# Mutating a minibinder against an SCP2 domain

The surface this binder covers brings together helices, loops and strands, with hydrophobic side chains lying beside charged ones. It belongs to an SCP2 sterol-binding domain-containing protein from Actinomycetes. All structures and binding effects here are computed, not measured, and may be mistaken.

Target: MNATPASGAGGQEAVQRSLENLASRLEKTRGLRDGHALLHLSGAGGGTYVLSTQRGEAAVSRSEAGAVRSDEPPVVEVMGDAETVRAILDGEIDARERFLQGGLQVRGDLRYLSDVALELGLLKHPL

Starting binder: SKTFYKLTAYEREDEDGDPPETIVMPIMQDEDGDYYANADQLEGPEEDGDFETLDELEEYLEENYPEYEFEIEEIELD

Here is the predicted structure of the unmutated complex.
């Protein structure tokens, strides 16, 4: 009988905190679009995270099994390993290098994502 | 230093006035060193392949996705 490892609840808390920090920084960004971003994360800390922005306010929530309730398509979708995404958001891994390696999959308005990430300092060069 | 390749697809202007999009994606290599890119975001056929050279990949894209202009950039990360 193998002991079941923790389900990643600690990892989910860490991802949530990193995304909430991102959300706070986004609220200070000029030209932020109303809408939402979906993050489909795998591994420990995984799940579907929703980053919504409306009228200059940003919020983060986590959805079970894709229970996203929006009539609008997301502005961007990100697919990747949860620890990788957390590390990018916390400045531990270079986002552009990981994207170029194919370690992240991104769909949607990539120009917008690139511009926002440049403004936030998550990128030094456009995608 | 590491060398990567970035594919940019510029959508041609449409007579209907829809604003053109720019789509960016990485070009990857498989175990045999053949190049490929995930074209899921492009409007066109659902057929993908691996190519021995970047020129072959670009030619394939130009033939199968005529609504776009393509640019391949070599990116060196230090």
């Amino acid at each position: 009988m193998n002991a079941t490892p923790a389900s990643g609840a600690g990892g989910q808390e860490a991802v949530q905190r990193s995304l909430e920090n991102l959300a706070s920084r986004l609220e200070k960004t000029r030209g932020l679009r109303d809408g939402h971003a979906l993050l489909h994360l795998s591994g420990a800390g995984g799940g579907t995270y929703v980053l919504s922005t409306q009228r200059g306010e940003a919020a983060v929530s986590r959805s079970e099994a894709g229970a996203v309730r929006s009539d609008e398509p997301p502005v961007v979708e990100v697919m990747g390993d949860a620890e990788t995404v957390r590390a990018i958001l916390d400045g531990e891994i270079d986002a552009r290098e990981r994207f170029l390696q194919g370690g992240l999959q991104v769909r949607g308005d990539l120009r917008y994502l690139s511009d926002v990430a440049l403004e936030l300092g998550l990128l030094k060069h456009p995608l | 230093s590491k060398t990567f390749y970035k594919l940019t697809a510029y959508e041609r202007e449409d007579e209907d006035g829809d604003p053109p999009e720019t789509i960016v994606m990485p070009i990857m290599q498989d175990e045999d060193g053949d190049y490929y890119a995930n074209a899921d975001q492009l409007e066109g056929p659902e057929e993908d392949g691996d190519f021995e050279t970047l020129d072959e990949l670009e030619e394939y894209l130009e033939e199968n996705y005529p609504e776009y202009e393509f640019e391949i950039e070599e990116i060196e990360l230090d």

Each design mutates the template, meaning the best binder so far, and is compared with it.

## Q41S and L77A

By the model's reckoning, the Q41S/L77A variant is a much weaker binder than the template. In the starting binder, loop residue Gln41 rests against the target's Arg107, and Leu77, on strand 5, against its Glu97 and Leu100. Shortening both plausibly removes useful packing, but the variant has no reliable pose to show which matters more.

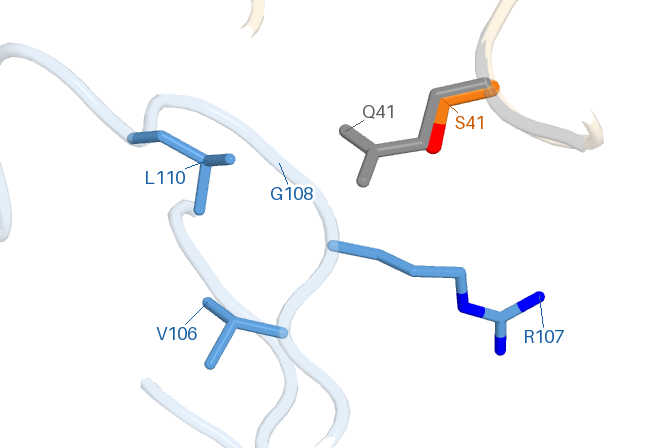
Q41S laid onto the earlier pose near target Val106, Arg107, Gly108 and Leu110, with the old side chain gray, the new one orange and target residues blue. These views use one predicted model apiece and draw its polar contacts as dashes; the text goes by what most predictions agree on, which may be fewer bonds.

## F4Y and K6F

F4Y with K6F registers as a predicted loss. On binder strand 1, Tyr4 keeps the phenylalanine's contacts with target Leu100 and Gln101. Phe6 reaches target Leu100 but gives up the lysine's packing and hydrogen bond with target Leu127. That lost bond may contribute, though neither mutation is isolated.

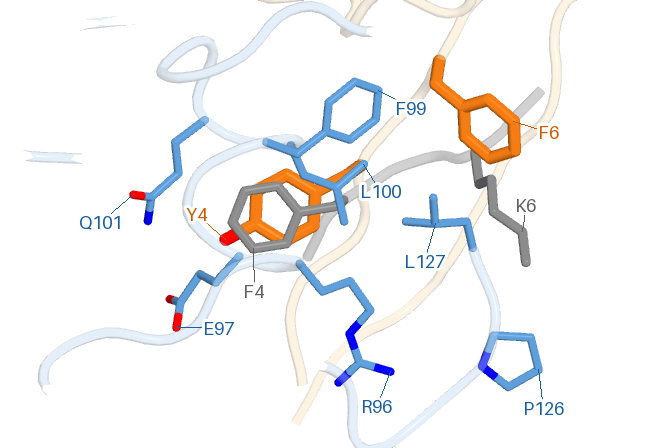
F4Y and K6F near target Glu97, Leu100, Gln101 and Leu127.

## K2S

If the binder acquires K2S, the complex is expected to be less stable. Lys2, on strand 1, forms a salt bridge with the target's Glu97. Serine is short and uncharged and makes no lasting contact, so the missing charge pair is the likely cause.

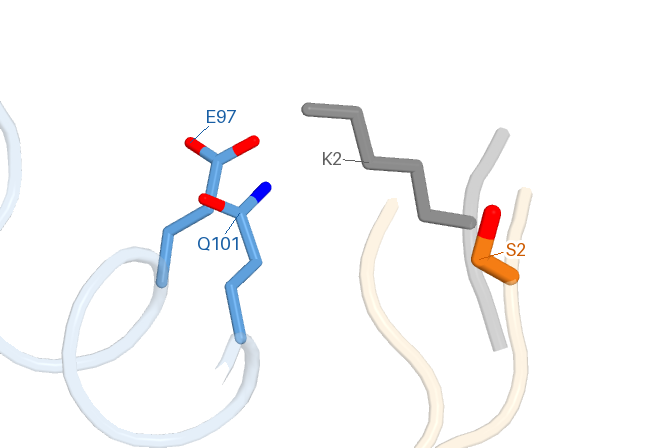
K2S near target Glu97 and Gln101.

## N38E and Q41M

Placed in the template, N38E and Q41M shift predicted binding favorably. Both lie in a binder loop. Where Asn38 had no stable contact, Glu38 meets target Gly102 and hydrogen-bonds with Gly103 and Gln105. Gln41 touched only target Arg107, whereas Met41 spreads over Glu77, Val78, Met79, Gln105, Val106 and Arg107, its backbone bonding to Gln105 and Arg107.

A flexible, nonpolar side chain seems suited to this strand surface, although the two mutations share the credit. Both enter the template.

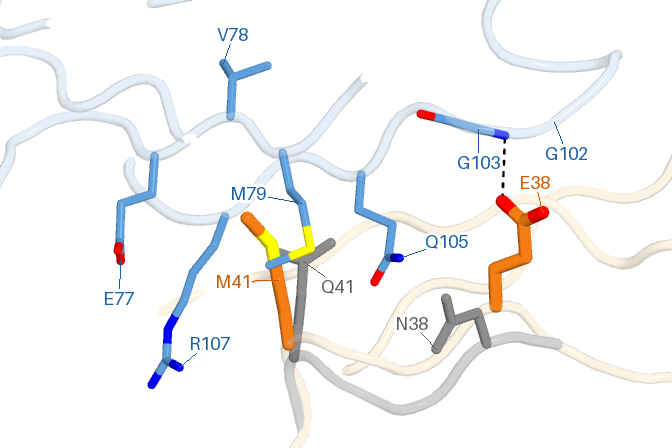
Q41M and N38E, with the old binder laid onto the new pose, near target Met79, Gly103, Gln105 and Arg107.

## A39M

Should A39M be made, modelled recognition of the target deteriorates. Ala39, in the same binder loop, only grazes target Gln105, and methionine finds no lasting partner. Neighboring Glu38 loses its contacts with target Gly102 and Gly103, suggesting that the long side chain disturbs the loop.

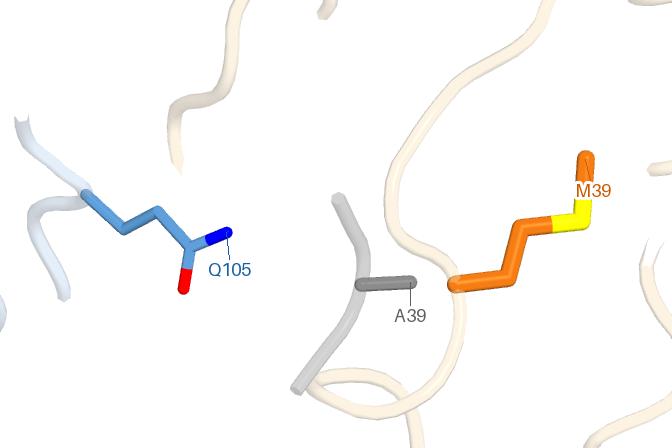
A39M beside target Gln105.

## F4Y and M28Y

After F4Y and M28Y, the binder is predicted to bind far more loosely. Tyr4 again preserves its contacts. On strand 3, Tyr28 drops methionine's contact with target Gln101, keeps Gly102 and bonds to the Gly103 backbone. Binder Glu38 loses those same glycines, so the ring may be displacing it, though F4Y could also contribute.

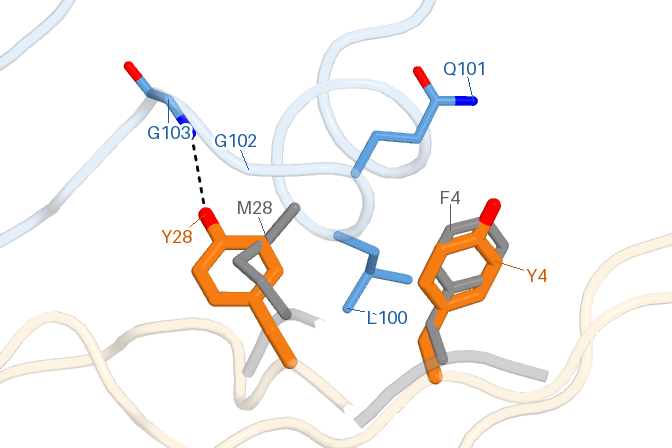
M28Y and F4Y near target Leu100, Gln101, Gly102 and Gly103.

## E11H and P26Q

The model rates the E11H/P26Q variant a weaker binder than the template. On binder strand 1, His11 loses glutamate's faint contact with target Arg107. On strand 2, Gln26 keeps proline's packing against target Phe99 and Gly102 and adds hydrogen bonds to the backbone of Phe99, Gly103 and Leu104. These may not repay the cost of burying a polar amide, or losing a negative charge near the arginine may hurt.

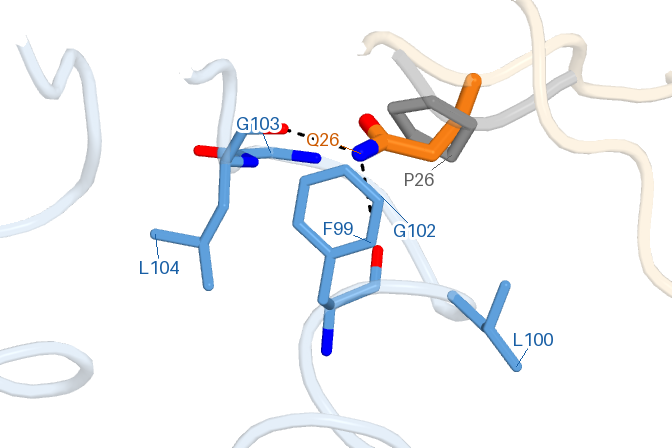
P26Q near target Phe99, Gly102, Gly103 and Leu104.

## F4V

For F4V, the computed verdict is a large loss. The binder's Phe4 spans Leu100 and Gln101 on the target helix, while valine reaches only Leu100. Other contacts rearrange, but apparently none replaces the broad cover of an aromatic ring.

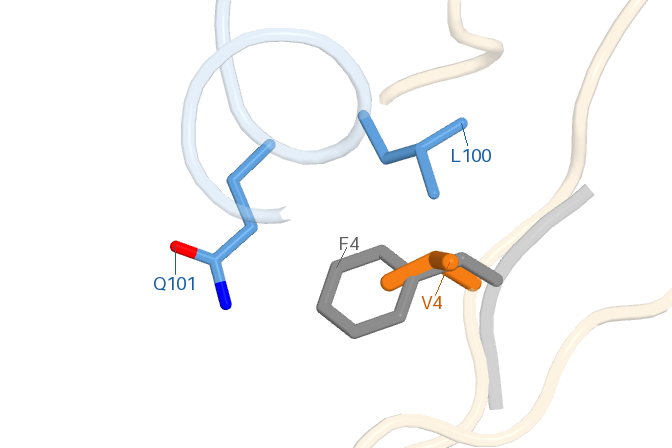
F4V beside target Leu100 and Gln101.

## E38D and A39I

Assuming the binder takes on E38D and A39I, the modelled complex is less stable. Asp38 merely brushes target Gln105, without glutamate's hydrogen bonds, and Ile39 makes no lasting contact. Binder Met25 and Met28 also lose packing. Bulk at position 39 may again be unsettling the loop, but the two effects cannot be separated.

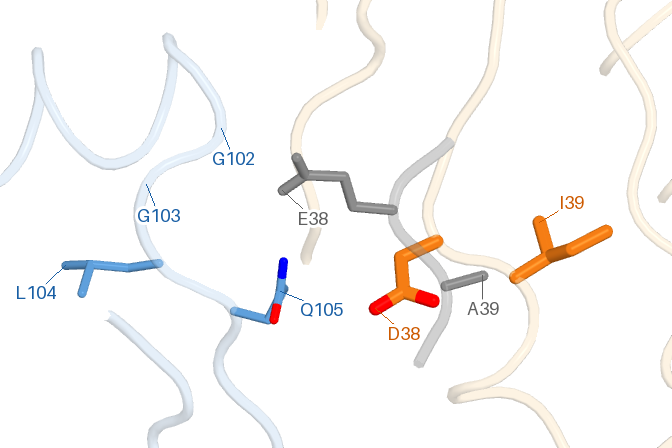
E38D and A39I near target Gly102, Gly103, Leu104 and Gln105.

## K6M and M41K

Introducing K6M and M41K shifts predicted binding sharply for the worse. Binder Met6 touches target Phe99 just as the lysine does in the template. Of Met41's six packing partners, Lys41 retains only target Met79 and Gln105. This points to position 41, where a positive charge probably suits neither the nonpolar patch nor the nearby target Arg107.

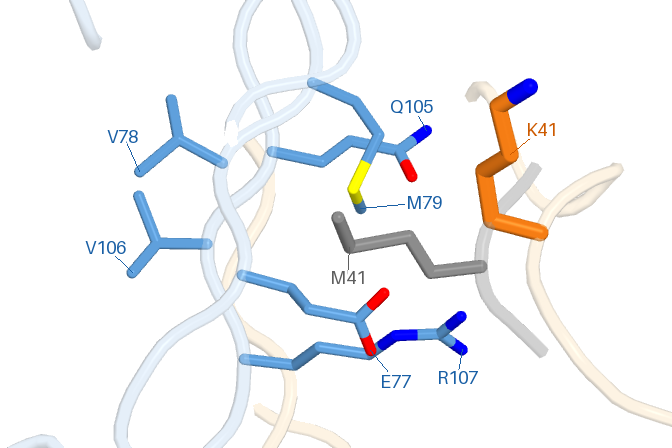
M41K near target Glu77, Val78, Met79, Gln105, Val106 and Arg107.

## P26A

With P26A, recognition of the target is expected to improve. Binder Ala26 settles against target Leu100 instead of Phe99 and Gly102, and a few contacts elsewhere disappear, so the contacts alone do not explain the gain. Proline fits poorly in strands, and alanine may relieve that strain without adding glutamine's polar bulk. Ala26 joins the template.

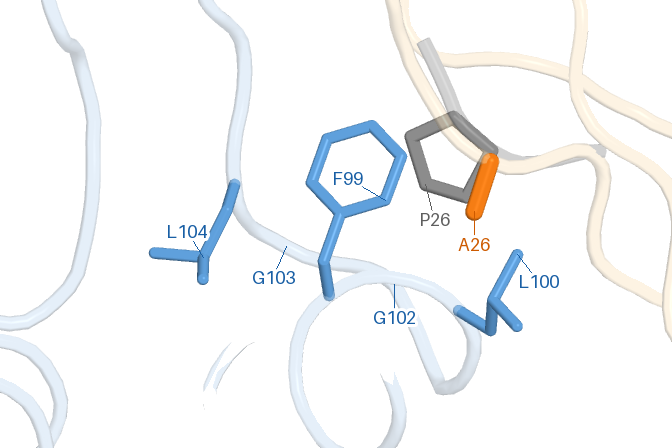
P26A near target Phe99, Leu100 and Gly102.

## F4Y and E38D

After F4Y and E38D, the model suggests the binder holds tighter. Tyr4 covers target Leu100 and Gln101 as before. Binder Glu38 only skims target Gly103 and Gln105 in this template, so aspartate, which still grazes Gln105, has little to lose. No new contact explains the gain.

Both mutations are carried forward. Each appeared earlier in a losing combination, a reminder that a pair's result does not settle the worth of its parts.

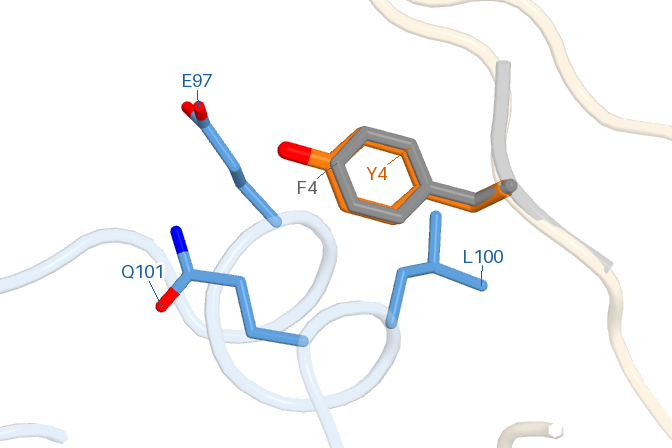
F4Y near target Glu97, Leu100 and Gln101.

## Y4F and V24L

As modelled, the Y4F/V24L variant binds more weakly than the template. Phe4 keeps tyrosine's contacts. On binder strand 2, Leu24 retains valine's packing on target Phe99 and its backbone pairing with Val106, but trades Leu110 for Leu127. Either that trade or the missing tyrosine hydroxyl could be responsible.

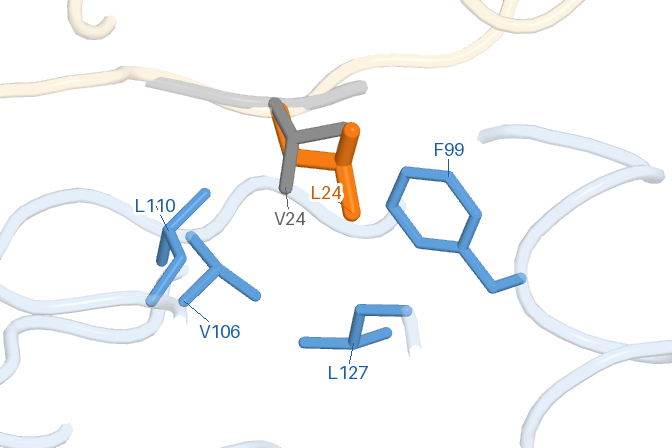
V24L near target Phe99, Val106, Leu110 and Leu127.

## V24L and E74K

V24L with E74K comes out neutral in the prediction, and the template stays. Binder Leu24 now touches target Phe99, Leu110 and Leu127, while position 74, on strand 5, has no lasting contact with either charge. Leucine seems tolerated, which hints that removing Tyr4 caused the previous loss, although E74K clouds the comparison.

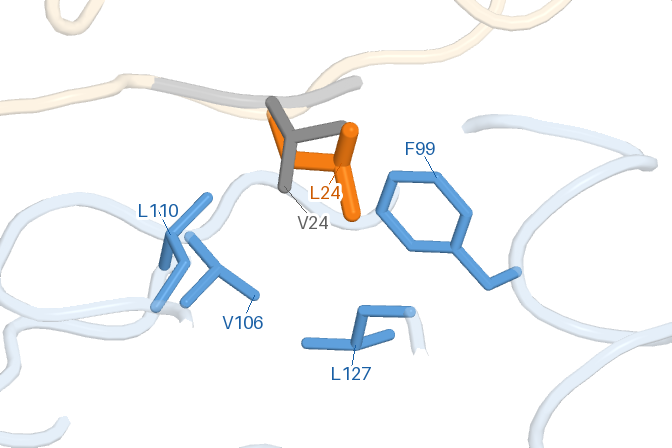
V24L beside target Phe99, Val106, Leu110 and Leu127.

## E21Q and I23V

Given E21Q and I23V, the complex is predicted to be about as stable as before, so neither is kept. In a binder loop, Gln21 gives up glutamate's salt bridge with target Arg107 but bonds to the backbone of target Pro74. On strand 2, Val23 rests on Arg107 as isoleucine did. The exchanges may roughly cancel.

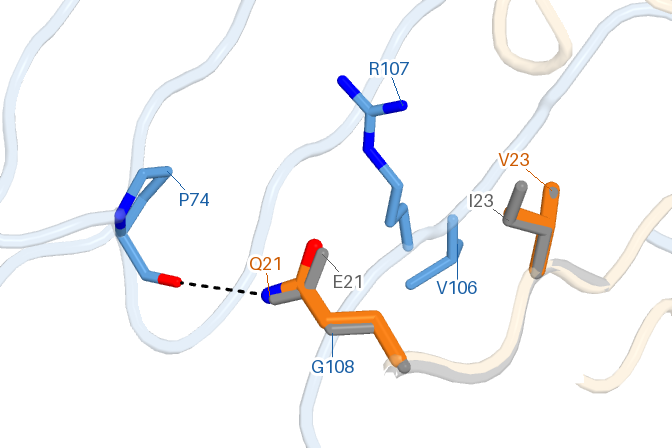
E21Q and I23V near target Pro74, Val106, Arg107 and Gly108.

## E21N and A39V

Added to the template, E21N and A39V leave predicted binding about where it was, and are not retained. Binder Asn21 stays against target Arg107 and Gly108 without the salt bridge, suggesting that this charge pair is dispensable. Binder Val39 grazes target Gln105 like alanine, apparently small enough to fit.

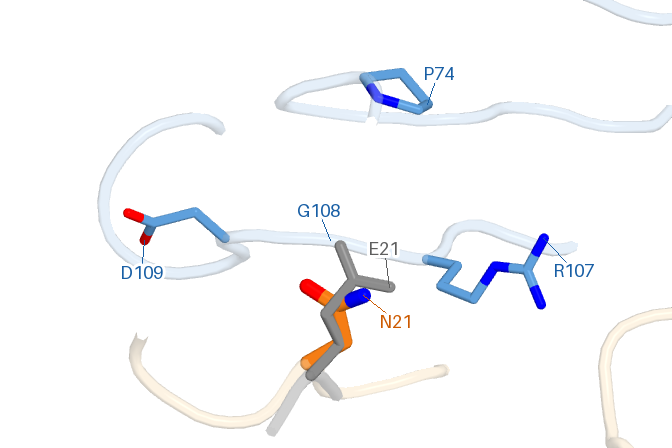
E21N near target Pro74, Arg107, Gly108 and Asp109.

## What this target wants from a binder

The best design carries F4Y, P26A, N38D and Q41M. It is predicted to bind far better than the starting binder, with a confidently modelled interface.

Final binder: SKTYYKLTAYEREDEDGDPPETIVMAIMQDEDGDYYADADMLEGPEEDGDFETLDELEEYLEENYPEYEFEIEEIELD

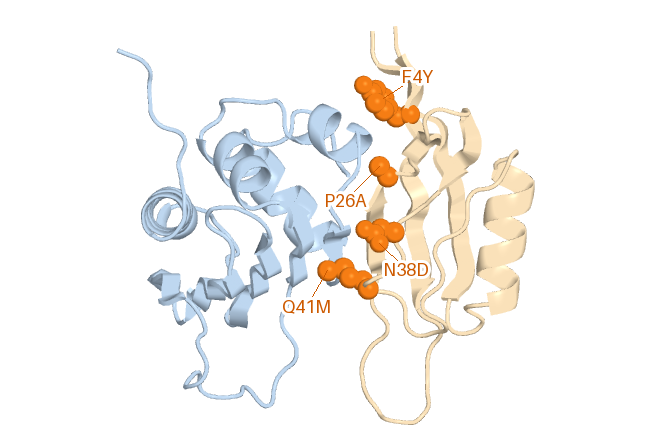
The final complex, with the target pale blue, the binder pale orange and side chains that differ from the start as orange spheres.

On the target helix, the predictions favor nonpolar cover around Leu100, supplied by binder positions 4, 26, 75 and 77. Position 4 needs an aromatic ring, with tyrosine tentatively preferred, and position 26 does best with alanine. Binder Lys2 is worth keeping, although its salt bridge with target Glu97 is not among the final contacts.

Along the target's strand and adjoining loop, they favor backbone pairing of binder Thr22 and Val24 with target Gly108 and Val106. Valine or leucine at binder position 24 covers target Phe99 and Leu110, and methionine at 41 lies across the patch around target Met79 and Val106. Binder position 39 is best kept small, while position 21 accepts an acid or an amide.

The predictions argue against valine at binder position 4 and methionine at 39. Less certainly, since they were tried only in pairs, they also disfavor serine or lysine at 41, alanine at 77, glutamine at 26 and tyrosine at 28.